User: The glutaredoxin domain-containing protein from Candidatus Bathyarchaeota offers a binder a mixed surface: greasy leucine, isoleucine, methionine and phenylalanine side chains sit among asparagines, a glutamine and exposed backbone. A binder has to cover the grease without leaving the polar groups unpaired. The starting binder is a nanobody, and both chains are numbered sequentially from their first residue.
Target sequence: MKSGPRVYTLPDCPLCDSLKGWLRARGIEFEERPFDTEAQLDLIMRNVFGNPPVLEAESRVAPSEELFPGEVLDEERVMEVLRAEEA
Starting nanobody: QVQLVESGGGLVQAGGSLRLSCAASGSLSIILGMGWYRQAPGKERELVAAINFFGRIDYADSVKGRFTISRDNAKNTVYLQMNSLKPEDTAVYYCNFVIFDPRNPLLLFEQYWGKGTPVTVSS

Predicted complex (target, then binder):
């Protein structure tokens, strides 16, 4: 299964819940993956540093620090990650 | 705990160079990654350069060929050599260390951030 975005999450994570809720409200399907040791190593090996939630699409990966500047969801950034950016 | 001390920022004219340093001290265990991020006023923080445990290096497209990340593992220090600086490089630069402590019962990697060092590039 190699299509659709993936969200890396922790339990008891309000920002994770916010991102998932935002995606679901817009009918955007995603795979949820726990932010466990294996996931963390996988992301580190690709020089993806940062805290969950981490949103991964085909060509872009963004941690919570990009998605929630000032702890407020940046909806435009989420859409950029989900799709190839167009001028 | 881990403390990060950034240095080397300041004011420089376009075309000039600066070298940033970020030294980690304290209860260090395994350093899995080190990086530099920047945030200009009114803009989002962005990755500038990263280097991981295996030596893989990535740069933002906007700095490729001008900036060089390096490390000194004996000193737990990461550097950013910034050459051919442009006014658009003006930002606060933050270092980041990713550390694994096997004694952490949650088995979560720990993220440490510097307080930031301002860089201003004048025309």
């Amino acid at each position: 299964m190699k299509s659709g975005p993936r969200v890396y999450t922790l339990p008891d994570c309000p920002l994770c819940d916010s991102l998932k809720g935002w995606l679901r409200a817009r009918g955007i399907e995603f795979e949820e993956r726990p932010f466990d040791t294996e996931a963390q190593l996988d992301l580190i090996m690709r020089n993806v540093f940062g805290n969950p939630p981490v949103l991964e699409a085909e060509s872009r990966v963004a941690p919570s620090e990009e998605l929630f500047p000032g702890e407020v969801l940046d909806e435009e950034r989420v859409m950029e990650v989900l799709r190839a950016e167009e001028a | 705990q881990v403390q990060l001390v950034e240095s080397g920022g300041g004011l420089v004219q376009a075309g000039g160079s600066l070298r940033l340093s970020c030294a980690a001290s304290g209860s260090l265990s395994i350093i899995l990654g080190m990086g530099w991020y920047r945030q200009a006023p009114g803009k989002e923080r962005e990755l500038v350069a990263a280097i991981n445990f295996f030596g893989r290096i990535d740069y933002a497209d906007s700095v490729k060929g001008r900036f060089t990340i390096s490390r000194d593992n004996a000193k737990n220090t990461v550097y950013l050599q910034m050459n051919s600086l442009k006014p658009e490089d003006t930002a606060v630069y933050y270092c980041n260390f990713v550390i694994f402590d096997p004694r952490n019962p949650l088995l979560l990697f720990e993220q440490y951030w510097g307080k930031g060092t301002p860089v201003t590039v004048s025309s």
What does it do at this site?

Model: Its second and third binding loops, CDR2 and CDR3, do most of the work. In CDR2, A50, N52 and R56 gather around the target's N47. In CDR3, F109 covers the target's Q40, L41 and I44, while Q111 bonds to the backbone of G50. Keep in mind that these structures, and every verdict on binding below, come from computation; nothing here has been measured. The starting design is the first current lead.

User: Take L107Y, in CDR3. What is at stake there?

Model: L107 holds the target's Q40 through a backbone hydrogen bond. The Y107 mutant is a poorer predicted binder, so the starting design remains the current lead. The model doesn't settle on a reliable placement for this mutant, so there are no new contacts to read. Tyrosine's extra bulk and its hydroxyl may suit the spot badly, but that is only an inference.

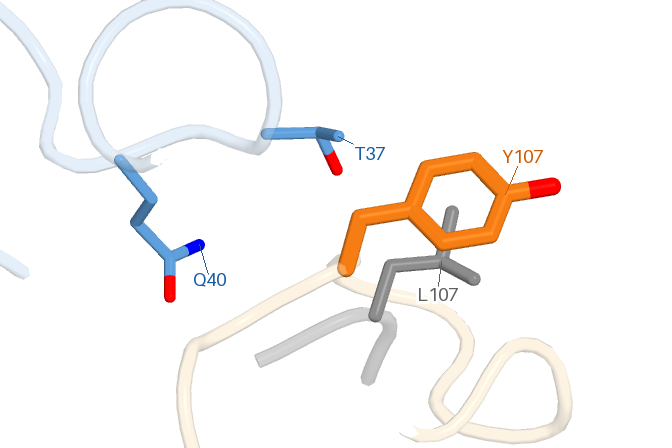
Close-up of L107Y laid onto the earlier design's pose, with the old side chain in gray, the new one in orange and the target's T37 and Q40 in blue. Each close-up shows one of several predicted models, with close polar atoms joined by dashes; the text counts only contacts that most of the models share.

User: Next is A50S, in CDR2. It's a small replacement; does it matter?

Model: A50 lies against the target's N47 and F49 and makes a backbone hydrogen bond to N47. With serine, predicted binding is stronger, and A50S is carried forward in the new current lead. S50 hydrogen-bonds to N47 but gives up the contact with F49. Nearby, the binder's L32 now meets the target's I44, and N52 reaches F49. A likely reason is that serine's hydroxyl is a better match than a methyl group for a polar asparagine.

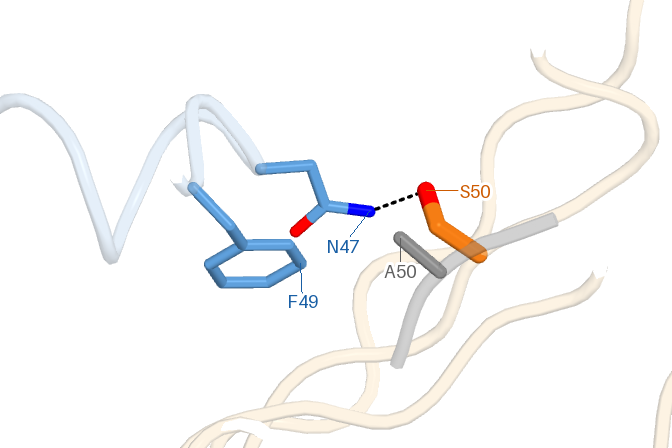
Close-up of A50S beside the target's N47 and F49.

User: Now two replacements together, R56I in CDR2 and L108I in CDR3. What do the old residues touch?

Model: R56 lies along the target's R46 and N47 and makes a backbone hydrogen bond to N47. L108 covers T37, Q40 and L41, with a backbone hydrogen bond to Q40. The double mutant is less likely to bind, by the model, and the current lead stays. I56 keeps its backbone bond and shifts its side chain to the target's M45, while I108 loses its old partners and only grazes L10 and N51. That loss may explain the result, but the pair can't show which replacement is responsible.

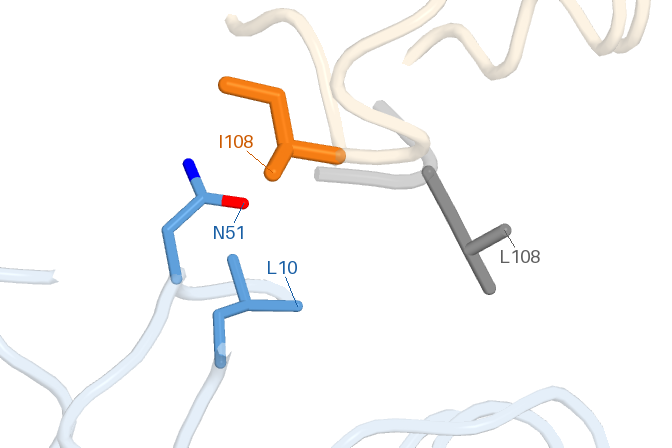
Close-up of L108I, with the old binder laid onto the new pose, near the target's L10 and N51.

User: What about L106P with E110K, both in CDR3?

Model: L106 makes a backbone hydrogen bond to the target's Q40, and E110 has no lasting contact with the target. Together the replacements are predicted to be beneficial, and both are carried into the new current lead. P106 keeps the bond to Q40 and adds contact with the target's L10, a sensible greasy match. K110 still has no steady partner. The two were never separated, so the credit can't be assigned to either.

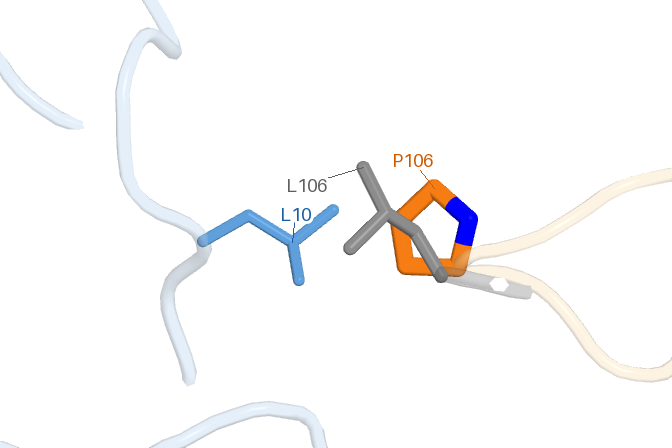
Close-up of L106P near the target's L10.

User: Try G33A in CDR1 together with L108M in CDR3.

Model: G33 just brushes the target's F49, while L108 covers T37, Q40 and L41 and holds Q40 through its backbone. This mutant is a poorer predicted binder than the current lead, which doesn't change. A33 presses more firmly against F49. M108 keeps the backbone bond and trades T37 for I44. Elsewhere, N52 loses F49 and R56 loses its backbone bond to N47. Those losses fit the result, though they can't be traced to one replacement.

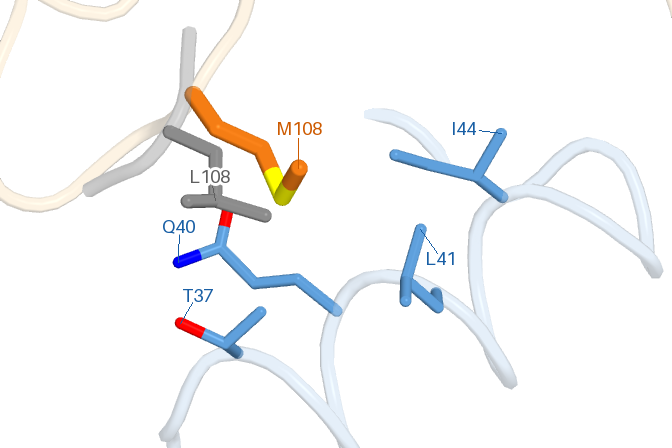
Close-up of L108M with the target's T37, Q40, L41 and I44.

User: And L108I alone, on the current lead?

Model: L108 has the same partners as before: T37, Q40 and L41, plus the backbone bond to Q40. On its own, L108I gives stronger predicted binding, and it joins the current lead. I108 keeps the backbone bond and its contact with the target's Q40 and L41. Neighboring F109 gains Q40 but gives up F49. These contacts don't clearly explain the gain; they show only that a branched, greasy side chain is well tolerated here.

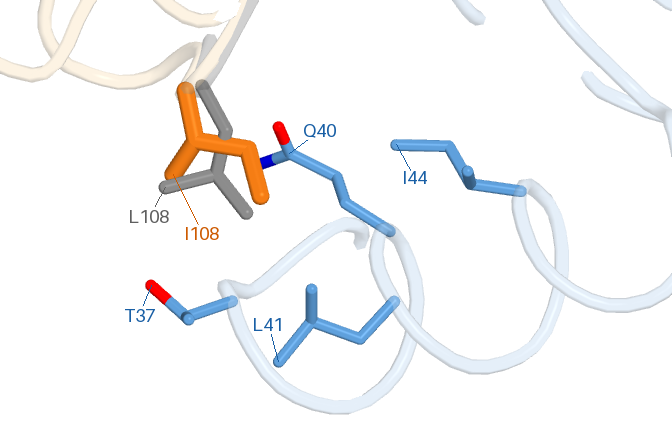
Close-up of L108I with the target's T37, Q40, L41 and I44.

User: V98I and L107R together, both in CDR3?

Model: V98 rests on the target's F49, and L107 on its F35. The double mutant is predicted to be strongly deleterious, so the current lead holds. I98 still touches F49, but R107 only skims N51, and the whole binder shifts on the target. N52 loses its bond to the backbone of M45 and its contact with N47. Swapping a greasy residue for a charged one beside F35 is a plausible cause, but V98I may contribute too.

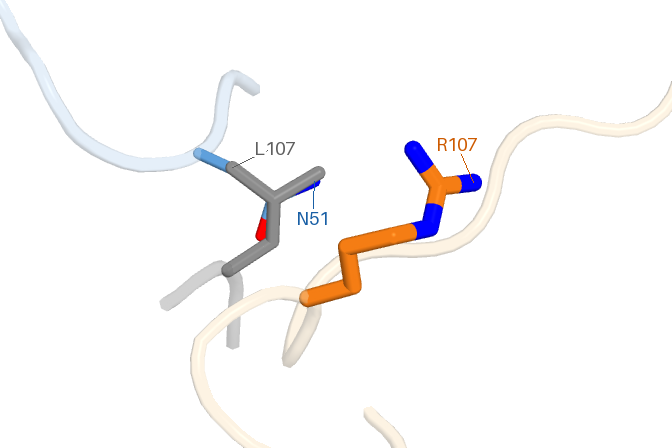
Close-up of L107R, with the old binder laid onto the new pose, near the target's N51.

User: R56I by itself, then. What happens without a partner?

Model: R56 still runs along the target's R46 and N47 and keeps its backbone bond to N47. Predicted binding is weaker for this mutant, and the current lead stays. I56 retains only the backbone bond. The shorter isoleucine probably can't replace the side-chain contact that the long arginine makes, which also fits the earlier pair containing R56I.

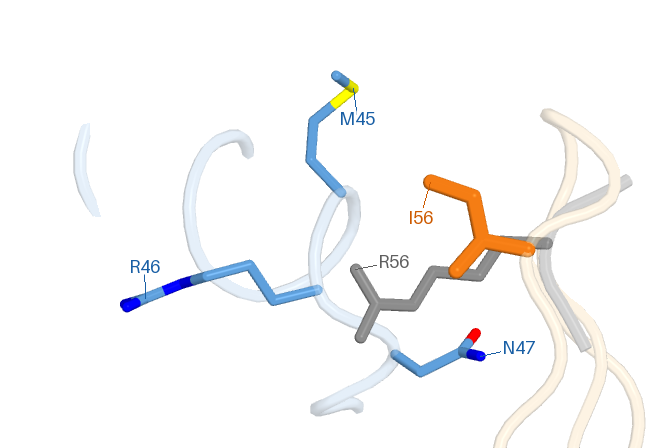
Close-up of R56I with the target's M45, R46 and N47.

User: One position along in CDR2 is I57L. Is that residue important?

Model: I57 has only slight contact with the target's N47. The replacement is predicted to be neutral, so the current lead is kept. L57 touches N47 just as lightly, though F109 picks up F49. Exchanging two greasy residues of equal size at the edge of the contact seems to change little.

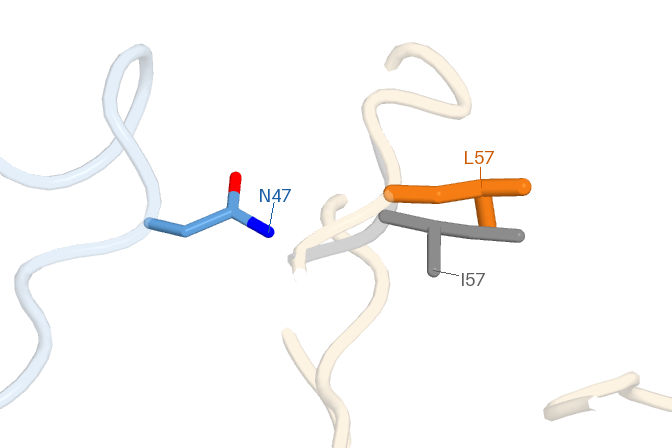
Close-up of I57L near the target's N47.

User: Does L107R fare any differently without V98I?

Model: L107 sits against the target's F35. Alone, L107R is less likely to bind than the current lead, by the model, and isn't kept. R107 gains a hydrogen bond to N51 but loses F35. The new polar bond apparently doesn't repay the lost greasy contact. The drop is smaller than for the pair with V98I, so that second replacement may have added to the harm.

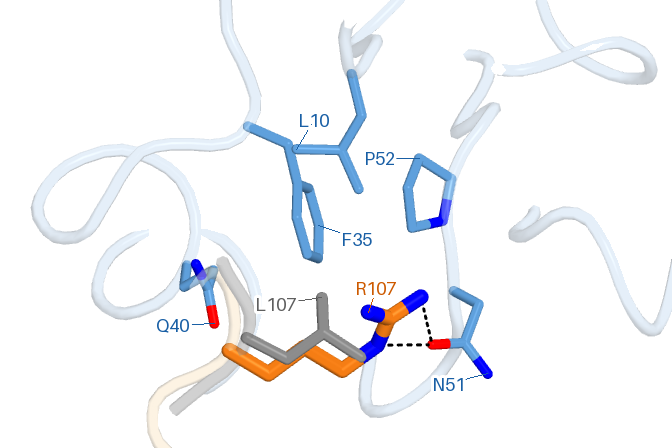
Close-up of L107R with the target's L10, F35, Q40, N51 and P52.

User: Could R56I work if I57L comes with it?

Model: R56 contacts the target's R46 and N47, and I57 lightly touches N47. The pair makes a poorer predicted binder, leaving the current lead in place. I56 again keeps just its backbone bond to N47, and L57 remains at the margin. Since I57L alone is neutral and R56I alone is harmful in the predictions, the lost arginine contacts are the likelier cause.

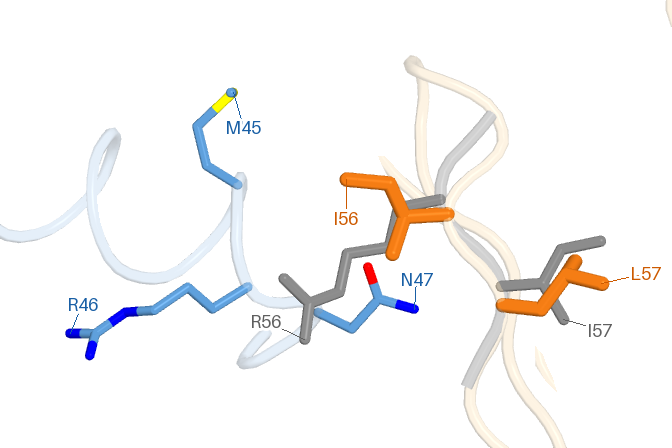
Close-up of R56I and I57L with the target's M45, R46 and N47.

User: G33W puts a large aromatic ring in CDR1, near F49. Good idea?

Model: G33 makes only light contact with the target's F49. By the model, the W33 mutant is far less likely to bind, and the current lead remains. W33 does reach F49, but the binder shifts: S50 loses its hydrogen bond to N47, and N52 loses its bond to the backbone of I44. Tryptophan is probably too bulky for a spot that held glycine, and one aromatic contact doesn't make up for the lost polar ones.

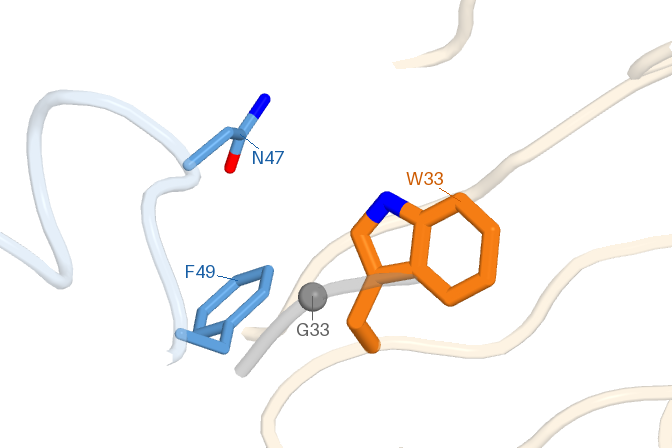
Close-up of G33W with the target's N47 and F49.

User: Then S50Y with I57T, both in CDR2?

Model: S50 hydrogen-bonds to the target's N47, and I57 only skims it. Predicted binding is much weaker, so neither replacement is kept. The model can't place this mutant dependably, so its contacts say nothing. Tyrosine's size at position 50 is a reasonable suspect, but I57T was never tried alone.

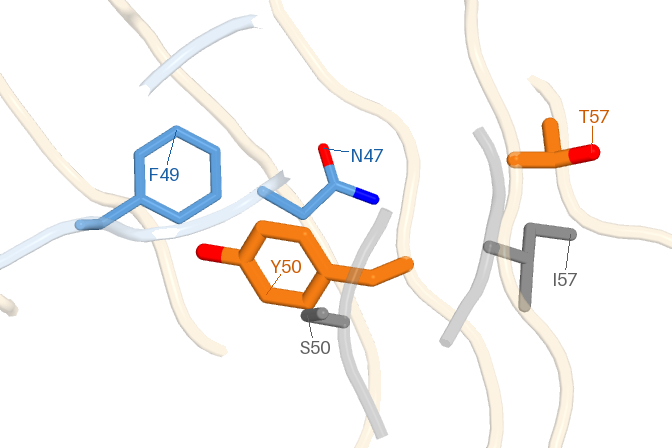
Close-up of S50Y and I57T with the target's N47 and F49.

User: What about N52W in CDR2 with L107Q in CDR3?

Model: N52 is a busy residue: its side chain bonds to the backbone of the target's I44 and M45 and to N47, and it also lies against N47 and F49. L107 touches F35. The pair is predicted to be severely deleterious, and the current lead stands. Again there is no dependable placement. Tryptophan can't reproduce asparagine's set of hydrogen bonds, which may be the main loss, although L107Q could share the blame.

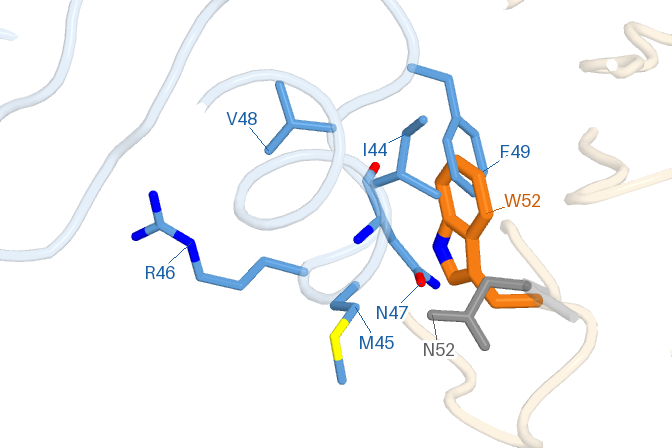
Close-up of N52W laid onto the earlier design's pose, with the target's I44, M45, R46, N47, V48 and F49.

User: F54R in CDR2 and L107I in CDR3?

Model: F54 lies on the target's M45, and L107 on its F35. This mutant is a better predicted binder, and both replacements enter the new current lead. R54 still contacts M45, and I107 still contacts F35. The binder's F53 also comes to rest on I44 and M45, which may help by covering more grease. The two replacements were not tested apart, so neither gets the credit.

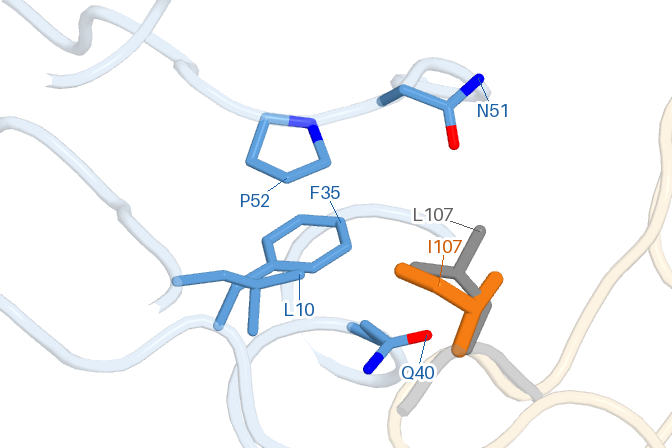
Close-up of L107I with the target's L10, F35, Q40, N51 and P52.

User: D58A removes a charge from CDR2. Does the interface need it?

Model: D58 sits against the target's N47. Removing its acid group leaves predicted binding about the same, so the current lead doesn't change. A58 keeps only a trace of contact with N47. The aspartate's charge seems to have little to do here, as it has no oppositely charged partner on the target.

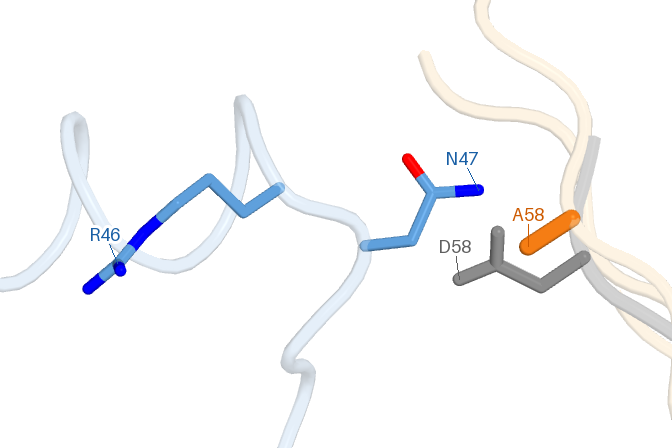
Close-up of D58A with the target's R46 and N47.

User: S50T in CDR2 together with I108H in CDR3?

Model: S50 hydrogen-bonds to the target's N47. I108 covers T37, Q40 and L41 and holds Q40 through its backbone. The double mutant is predicted to be deleterious, and the current lead is kept. T50 looks well placed, bonding to N47 and touching both N47 and F49. H108 bonds to T37 and keeps the backbone bond to Q40, but its side chain no longer covers L41. Histidine's polarity is a likely weakness there, though the pair leaves S50T unjudged.

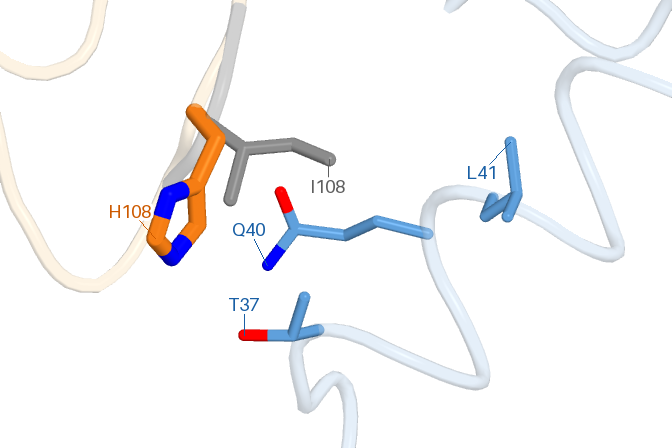
Close-up of I108H with the target's T37, Q40 and L41.

User: And F53L, in CDR2?

Model: F53 rests on the target's I44 and M45. The replacement is predicted to be neutral, and the current lead stays as it is. L53 keeps M45 and lets go of I44. Leucine is still greasy, which probably explains why so little changes.

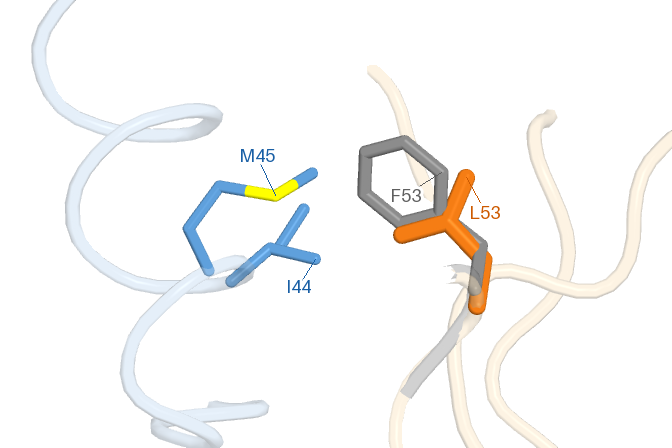
Close-up of F53L with the target's I44 and M45.

User: So which design comes out on top, and how far is it from the start?

Model: The best is the current lead, carrying A50S, F54R, L106P, L107I, L108I and E110K. It is a far better predicted binder than the starting design. Whether it binds in reality is unknown.
Final nanobody: QVQLVESGGGLVQAGGSLRLSCAASGSLSIILGMGWYRQAPGKERELVASINFRGRIDYADSVKGRFTISRDNAKNTVYLQMNSLKPEDTAVYYCNFVIFDPRNPPIIFKQYWGKGTPVTVSS

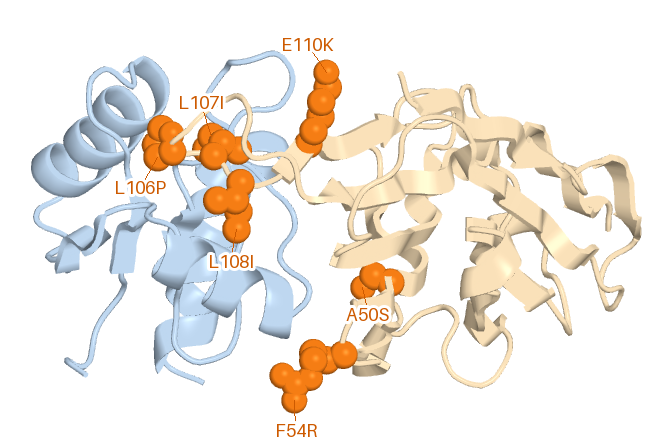
The whole final complex, with the target in pale blue, the binder in pale orange and the side chains that differ from the start as orange spheres.

User: What does this target want from a binder?

Model: The predictions favor a polar center with greasy flanks. Around the target's N47, position 50 favors a small hydroxyl residue: serine beats alanine, while tyrosine fails in company with I57T. Position 52 has asparagine bonding to N47 and to the backbone of I44 and M45, so it looks best left alone, though its only replacement came with another. Position 56 wants arginine's long side chain; every mutant with isoleucine there is predicted to be worse.

In CDR3, position 107 favors a greasy residue against F35. Isoleucine is accepted there, while arginine does worse alone and tyrosine also falls short. Position 108 favors isoleucine over T37, Q40 and L41; methionine and histidine appear only in weaker pairs. Proline at 106 meets L10, but its benefit can't be separated from E110K, just as F54R can't be separated from L107I.

Positions 57, 58 and 53 tolerate the single replacements I57L, D58A and F53L, so they offer some freedom. What to avoid is bulk at position 33, where tryptophan displaces the binder, and any trade of a greasy contact for a lone new hydrogen bond, as L107R shows.